# Antibody substitutions against an ArsR/SmtB family transcription factor

The target is an ArsR/SmtB family transcription factor from Hyphomicrobiales: MANETSPTPKQDVDGAVAIFTALADPARLRLLVHMARGEAAVSDLAVATGGRLTTVSARLRVLLSARLVARRRDGRSVLYRLADAHVLMLVSNALDHARETRRP

The starting antibody Fv, numbered sequentially along its heavy (H:) and light (L:) chains: VH: DVQLVESGGGLVQPGGSRKLSCAASGFTFSDYDMHWVRQAPEKGLEWVAYINDKGDMKYYADTVKGRFTISRDNPKNTLFLQMTSLRSEDTAMYYCARPDPYAPQPGSGMGVWGAGTTVTVSS VL: DIQLTQSPASLAVSLGQRVTISCRASESVYKYLMENLQWYQQKPGQPPKLLIYAASNLASGVPARFSGSGSGTDFSLNIHPVEEDDIAMYFCQQHNFESSTFGGGTKLEIK

A model of the two together, with the target as the first chain:
């Protein structure tokens, strides 16, 4: 049982809502699932998801703003990745729970 | 160019303490999760500890939990393993290791290893 | 606590032959959207070298004669054709952040 409690700060709740809002799109979620396998350039993600470069770039911008992905420069290429292990766990847990609720 | 160099090993008596260091170079250290793995003489590999890129997520093998502490100093590109209450079964070569390819998932594997540093626990 | 059982513990084969090393997990290693099973090669006096990650992905610089397969609890490392440079110990590994285990190892020799 929890013996030490503090009210969850309003900014933490607002931050969590922003994260869930960014995840509430199938196309953005599919990008995160792909990046769970490793870093990728926008062109790689466009091929993998069948999307146009401009559309994939716009989706990545939303994910960057929500701090769900990070990017780094590798030469002239920009590589995108999941921001950290917490994001991986969040996405994985959501998908696992969704699968569980579909079982008869 | 990518390099991990362990140091701080040596002979120590049972019950003693030792702090291992791992100096990283050739990559942006603060972007990577890190591991310690050990290998007793003529034995298999044993994972020891994990620390994430920020240092706020740490996990330990049951065999070392409560006795060993993993930490990192990102400005100095250094990973540490503080060992206390050392036992004869802690005698091993200690490696630091980094994921390669990078990803924040466990399945990327440890593609970069140091050469190791030996800790010998003997009276 | 996931146990990994490797078989065989050792083997000797002729150059050019095919080698298959098995790794069986006590429970599924599928987590975080992938099979968390790696293969390493270790030669005497050297640190381990990553061969295969996420069950079937070839690590950079590793020859194509190495391949990995499997899912859930049953995994294999395949080497074909075996070359003299392949004399080594081979380890499987699983990792899920909170714990990681290695198999007991398989010693490969050329007869």
């Amino acid at each position: 049982m929890a013996n030490e409690t503090s009210p969850t700060p309003k900014q933490d709740v607002d931050g969590a809502v922003a994260i869930f809002t960014a995840l509430a799109d199938p196309a953005r979620l599919r990008l995160l699932v792909h990046m769970a396998r490793g870093e990728a350039a926008v062109s790689d993600l466009a091929v993998a998801t069948g999307g146009r470069l401009t559309t994939v770039s716009a989706r990545l911008r939303v994910l960057l703003s929500a701090r769900l992905v990070a990017r780094r420069r590798d030469g002239r290429s920009v590589l995108y990745r999941l921001a950290d292990a917490h994001v991986l766990m969040l996405v994985s847990n959501a998908l696992d729970h969704a699968r569980e609720t579909r079982r008869p | 160019d990518v390099q991990l160099v362990e140091s701080g090993g040596g002979l120590v008596q049972p019950g003693g303490s030792r702090k291992l260091s791992c100096a990283a170079s050739g990559f942006t250290f603060s972007d990577y999760d890190m591991h310690w793995v050990r290998q007793a003489p003529e034995k298999g590999l044993e994972w020891v500890a994990y620390i994430n890129d920020k240092g706020d997520m740490k996990y330990y093998a049951d065999t070392v939990k409560g006795r060993f502490t993993i930490s990192r100093d990102n400005p100095k590109n250094t990973l540490f393993l503080q060992m206390t209450s050392l036992r004869s079964e802690d005698t091993a070569m200690y490696y630091c290791a980094r994921p390669d390819p990078y990803a924040p998932q466990p399945g990327s594997g440890m593609g970069v290893w140091g050469a190791g540093t030996t800790v010998t626990v003997s009276s | 606590d996931i146990q990994l059982t490797q078989s065989p513990a050792s083997l000797a084969v002729s150059l050019g032959q095919r080698v298959t090393i098995s790794c069986r997990a006590s429970e599924s290693v599928y987590k975080y959207l992938m099979e968390n099973l790696q293969w390493y090669q270790q030669k005497p006096g050297q640190p381990p070298k990553l061969l295969i990650y996420a069950a079937s992905n070839l690590a950079s610089g590793v020859p194509a004669r190495f391949s990995g397969s499997g899912s859930g609890t049953d995994f294999s490392l395949n080497i074909h054709p075996v070359e003299e440079d392949d004399i080594a110990m081979y380890f499987c590994q699983q990792h899920n952040f909170e714990s990681s285990t290695f198999g007991g190892g398989t010693k490969l020799e050329i007869k």

Every structure and binding outcome described here is computed rather than measured.

## Step 1

Is the variant with Y to S at position H:50 and F to N at position L:97 a gain, a loss or neutral for predicted binding?

A large loss. In the parent sequence, L:F97 of CDR-L3 rests against the target's helical A85, L88 and M89, while H:Y50 of CDR-H2 only grazes A85. The variant has no reliable pose, so its contacts are unknown. A polar amide plausibly suits this nonpolar patch poorly, though either substitution could be responsible. The parent sequence stays.

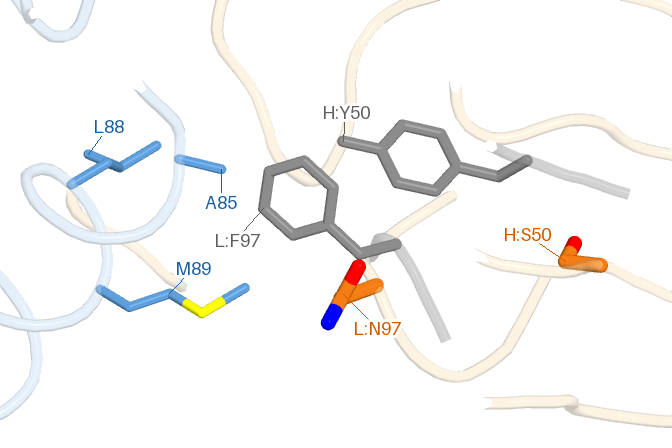
F to N at L:97 and Y to S at H:50 near target A85, L88 and M89, with old side chains gray, new ones orange and target residues blue. Each close-up shows one of several predicted models, with close polar atoms joined by dashes; the discussion ignores those that don't recur across predictions.

## Step 2

Do P to S at position H:104 and F to I at position L:97 improve or worsen predicted binding?

They worsen it, and neither is kept. H:P104 of CDR-H3 lies against target L82 and D84. The new pose is uncertain, but serine may loosen a loop that proline stiffens. Isoleucine, although hydrophobic, may cover less of the helix than the phenyl ring.

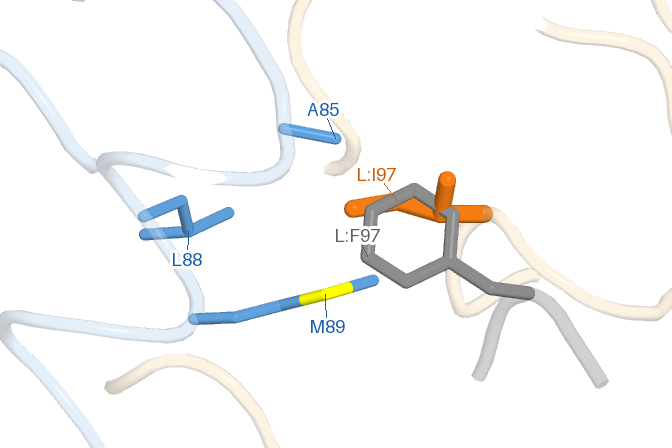
F to I at L:97, with target A85, L88 and M89.

## Step 3

Do Y to F at position H:50 and Y to K at position L:32 raise, lower or preserve predicted binding?

They lower it sharply and are dropped. L:Y32 of CDR-L1 leans on target L88 and M89, an unlikely home for a charge. With no dependable pose, that explanation is an inference, and the missing hydroxyl at H:50 may also matter.

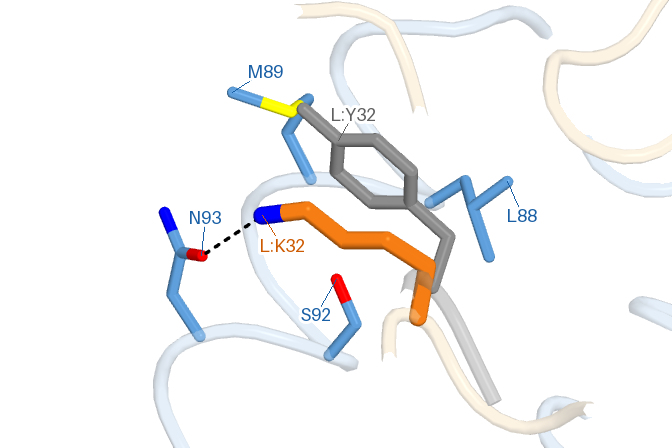
Y to K at L:32, with target L88, M89, S92 and N93.

## Step 4

Is predicted binding gained or reduced with Y to F at position L:32 and F to T at position L:97?

Reduced, so the parent sequence stands. Both original rings meet target L88 and M89. One substitution removes only a hydroxyl, while the other removes a whole ring. The second looks more disruptive, but they are not tested separately and the pose is unresolved.

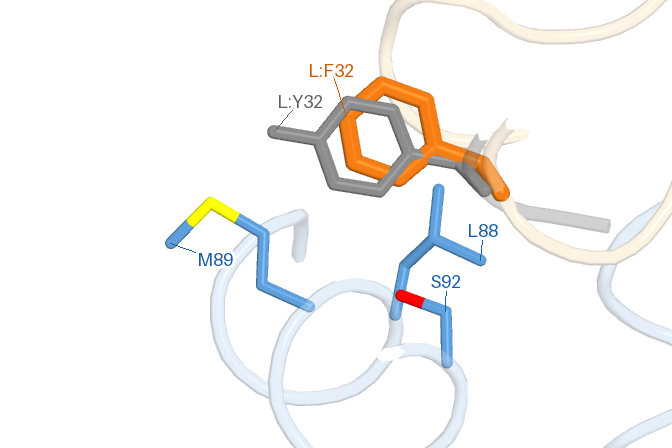
Y to F at L:32, with target L88, M89 and S92.

## Step 5

What do P to G at position H:104 and A to G at position L:55 do to the modelled interaction?

They loosen it and are discarded. L:A55 of CDR-L2 has no steady target contact, whereas H:P104 touches L82 and D84. No trustworthy pose emerges. Glycine, like serine, may cost both the proline's contact surface and its rigidity.

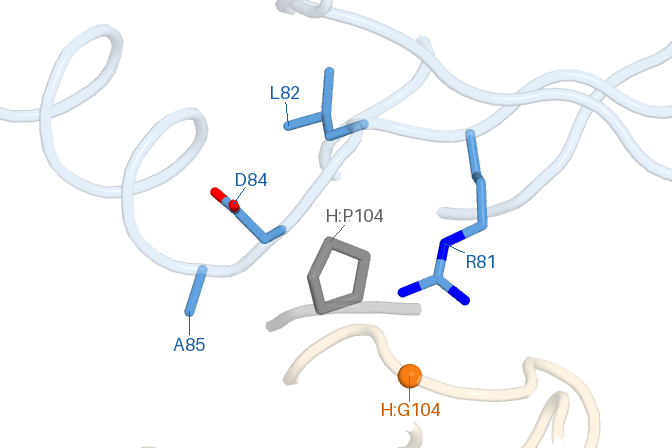
P to G at H:104, with target R81, L82, D84 and A85.

## Step 6

Do P to E at position H:104 and L to Y at position L:33 count as a predicted gain, a loss or neither?

A large loss, and the parent sequence remains. L:L33 of CDR-L1 nestles among the target's helical V33, S92 and L95, where tyrosine may be too bulky. Glutamate at H:104 could bring a like charge near target D84. Without a credible pose, neither explanation is confirmed.

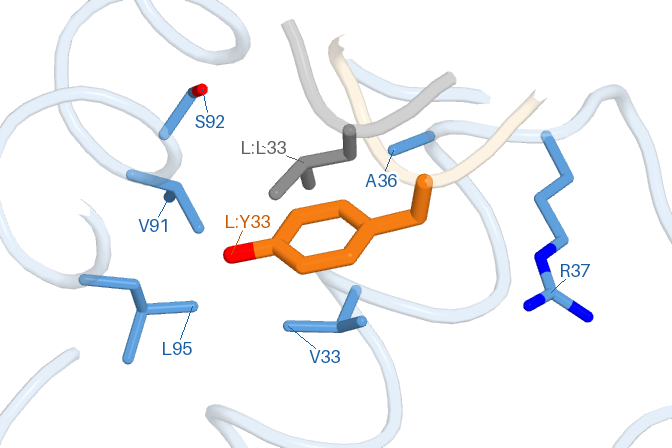
L to Y at L:33, with target V33, A36, R37, V91, S92 and L95.

## Step 7

Is binding expected to improve or worsen with Y to N at position L:32 and L to V at position L:33?

It worsens greatly, and the pair is set aside. These neighbors cover target L88 and M89 and the surface around V33 and L95. The variant cannot be placed confidently, but shrinking both side chains probably sacrifices nonpolar contact. Since tyrosine at L:33 also accompanies a loss, leucine may be about the size that fits.

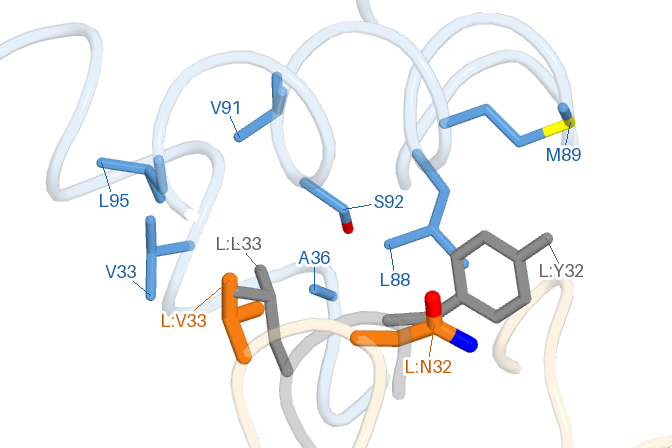
L to V at L:33 and Y to N at L:32, with target V33, A36, L88, M89, V91, S92 and L95.

## Step 8

Do M to L at position L:34 and F to A at position L:97 raise, lower or preserve computed binding?

They lower it and are not retained. L:M34 of CDR-L1 contacts target A36 and R37, and leucine keeps its hydrophobic character. Alanine at L:97 removes the ring that covers A85, L88 and M89. That seems the likelier cause, though the pose is undetermined.

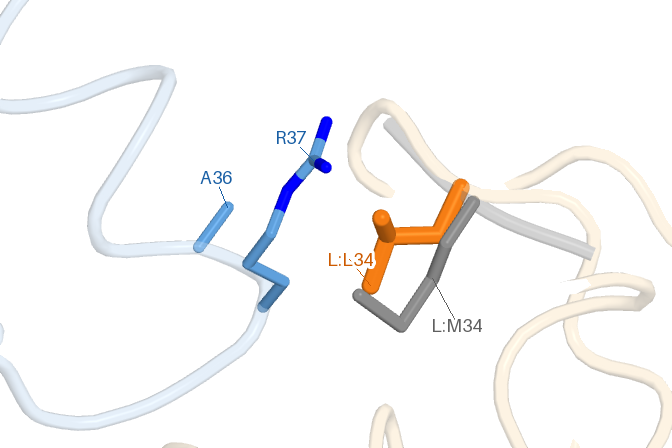
M to L at L:34, with target A36 and R37.

## Step 9

Is modelled binding gained or reduced with D to L at position H:56 and Y to T at position L:32?

Reduced, leaving the parent sequence in place. H:D56 of CDR-H2 just brushes target H86, and leucine removes any chance of a polar side-chain bond there. Threonine may be too short to replace the L:Y32 ring against L88 and M89. No firm pose is available to check either idea.

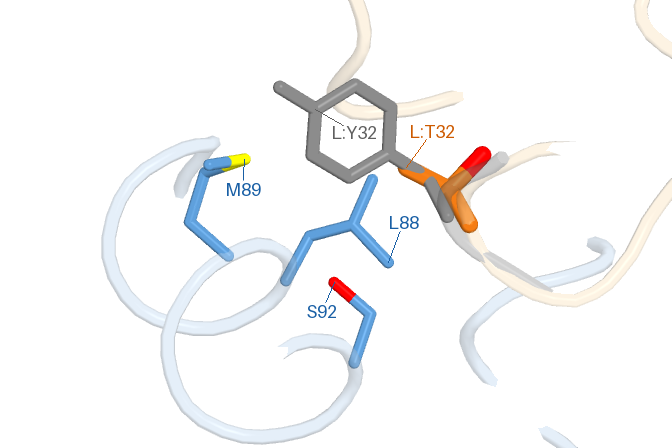
Y to T at L:32, with target L88, M89 and S92.

## Step 10

What do N to T at position H:52 and Y to R at position H:102 do to the predicted interaction?

They tighten it greatly, and this variant becomes the parent sequence. H:Y102 of CDR-H3 lies against target E39 and R81 and hydrogen-bonds to R81. Its replacement, H:R102, forms a salt bridge with E39 in a target loop and lies along the strand residues R72 and R81. The bridge and this packing may outweigh the nearby like charges.

In CDR-H2, H:T52 grazes target A85, where asparagine has no steady contact. H:D56 also gains a hydrogen bond to target H86, and H:P104 and H:P106 now reach L88. The improvement belongs to the pair, since neither substitution is tested alone.

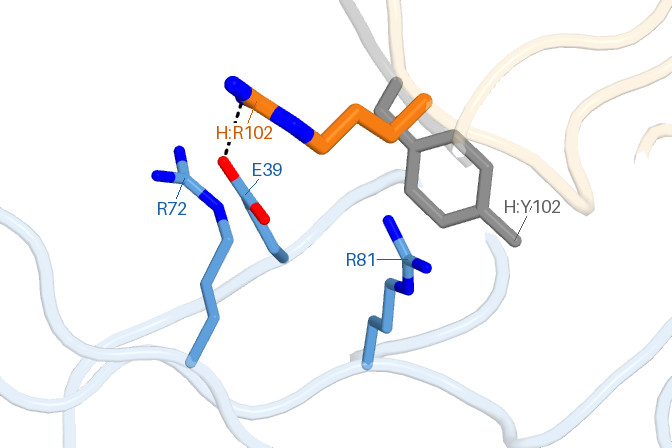
Y to R at H:102, with target E39, R72 and R81.

## Step 11

Is the variant with Y to D at position L:32 and F to Q at position L:97 a predicted gain, a loss or neutral?

A large loss, so it goes no further. The rings against target L88 and M89 give way to a charge and an amide, and no reliable pose results. Both groups would likely give up water without finding polar partners on this patch.

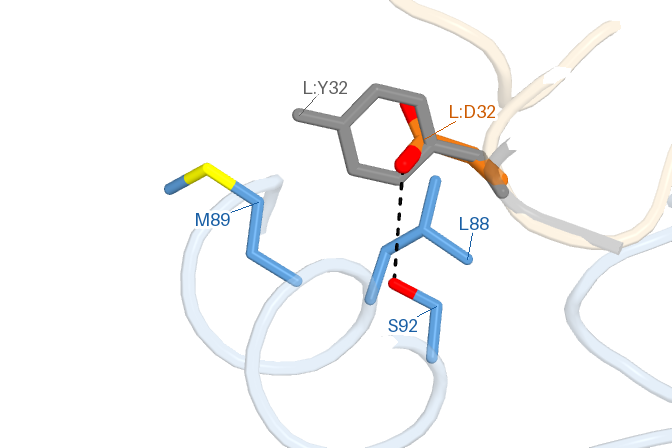
Y to D at L:32, with target L88, M89 and S92.

## Step 12

Do R to W at position H:102 and Q to Y at position H:105 improve or worsen modelled binding?

They worsen it greatly and are dropped. H:W102 still touches target E39 and R81 but cannot make the salt bridge. H:Q105 lies against target R37 and hydrogen-bonds to its backbone, whereas H:Y105 meets L88 instead.

Salt bridges from H:D31 to target R81 and from H:K54 to target D84 also vanish, as does the contact of H:M57 with A85. The bulky rings may shift how the heavy chain sits.

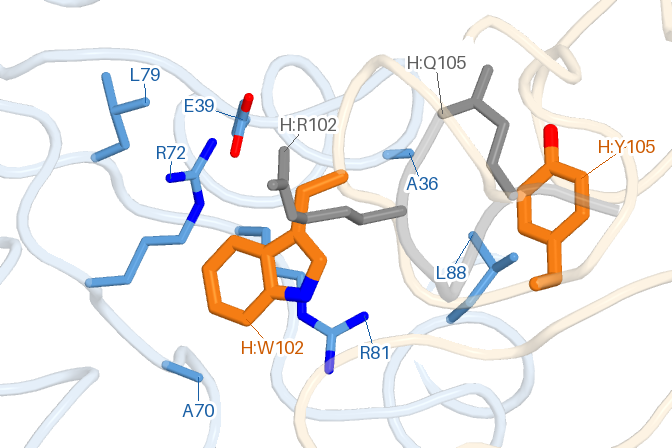
R to W at H:102 and Q to Y at H:105, with target A36, E39, R72, R81 and L88.

## Step 13

Do M to N at position H:57 and Y to F at position L:32 raise, lower or preserve expected binding?

They lower it sharply, and the parent sequence is unchanged. H:M57 of CDR-H2 spans target A85, H86 and M89, which a short polar asparagine probably covers poorly. The pose is uncertain, however. Phenylalanine at L:32 also accompanies the loss in step 4, so the tyrosine hydroxyl may matter too.

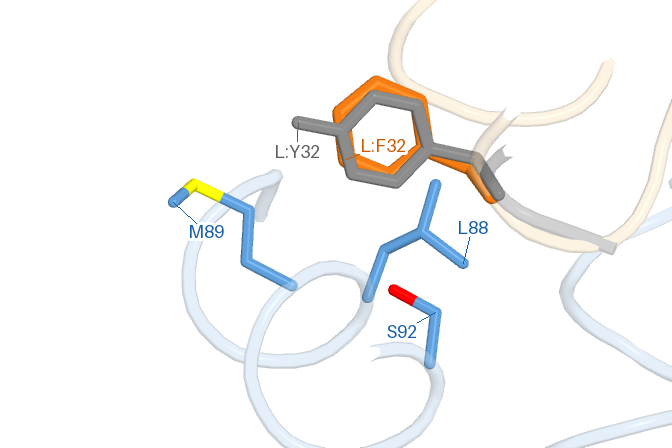
Y to F at L:32, with target L88, M89 and S92.

## Step 14

Is predicted binding gained or reduced with D to E at position H:100 and M to I at position H:110?

Gained, and both carry into the parent sequence. Neither CDR-H3 position touches the target steadily, before or after, so contacts do not explain the result. An effect on loop shape is possible.

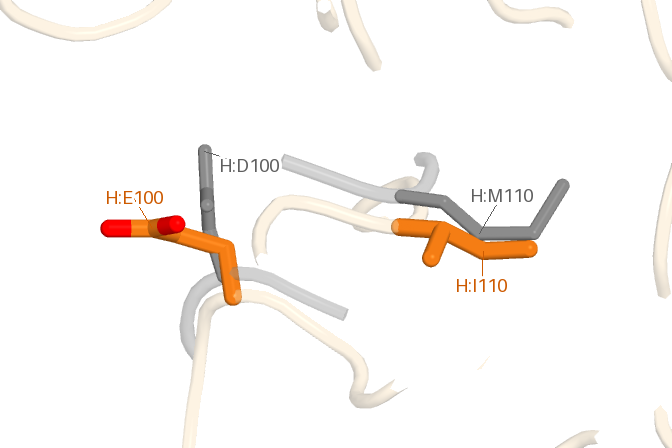
D to E at H:100 and M to I at H:110, with no target residue near enough to show.

## Step 15

What do P to S at position H:101 and Q to V at position H:105 do to the computed interaction?

They tighten it, and both are kept. In the current parent sequence, H:Q105 only skims target A36, R37 and G38, whereas H:V105 settles against R37. Compact valine may fit there better than glutamine or tyrosine.

Position H:101 has no steady target contact with either residue, but H:D31 gains a backbone hydrogen bond to target R81. Serine could help by letting CDR-H3 adjust, so the credit cannot be divided.

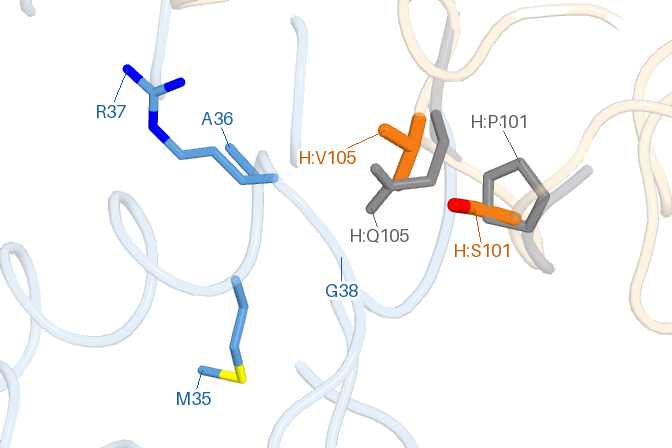
Q to V at H:105 and P to S at H:101, with target M35, A36, R37 and G38.

## The resulting design

The best design combines the substitutions of steps 10, 14 and 15. It has a confidently modelled interface and is predicted to bind far better than the start.

Its sequence is: VH: DVQLVESGGGLVQPGGSRKLSCAASGFTFSDYDMHWVRQAPEKGLEWVAYITDKGDMKYYADTVKGRFTISRDNPKNTLFLQMTSLRSEDTAMYYCARPESRAPVPGSGIGVWGAGTTVTVSS VL: DIQLTQSPASLAVSLGQRVTISCRASESVYKYLMENLQWYQQKPGQPPKLLIYAASNLASGVPARFSGSGSGTDFSLNIHPVEEDDIAMYFCQQHNFESSTFGGGTKLEIK

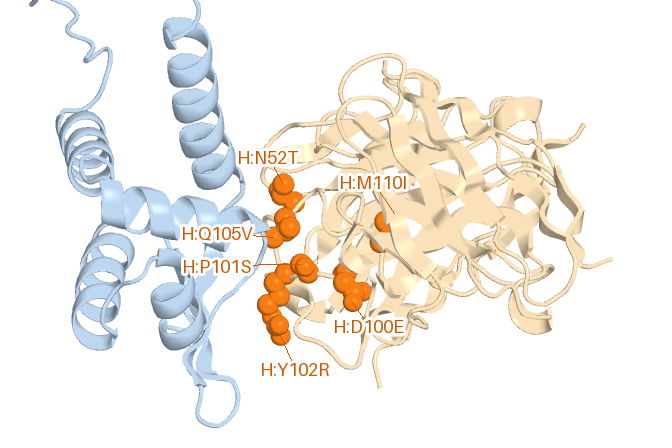
The whole final complex, with the target pale blue, the binder pale orange and side chains that differ from the start as orange spheres.

## What this target wants

The predictions favor nonpolar cover for the target's helices: aromatic L:Y32 and L:F97 over L88 and M89, flexible H:M57 across A85, H86 and M89, and medium-sized L:L33 among V33, A36, S92 and L95. In CDR-H3 they favor rigid H:P104 and H:P106 against L88, and compact H:V105, which joins L:M34 at target R37.

Around this patch they favor polar partners: H:R102 for target E39, H:D31 for R81, H:K54 for D84 and H:D56 for H86. The noncontacting H:E100, H:S101 and H:I110 are also worth retaining, as is H:T52.

They disfavor small, polar or charged replacements for the light-chain rings, resizing L:L33, replacing H:P104, and bulky aromatics at H:102 and H:105 together. Even conservative changes at L:32 and H:50 appear only in weaker predicted binders. Because every substitution is tested in a pair, these preferences for individual positions remain inferences.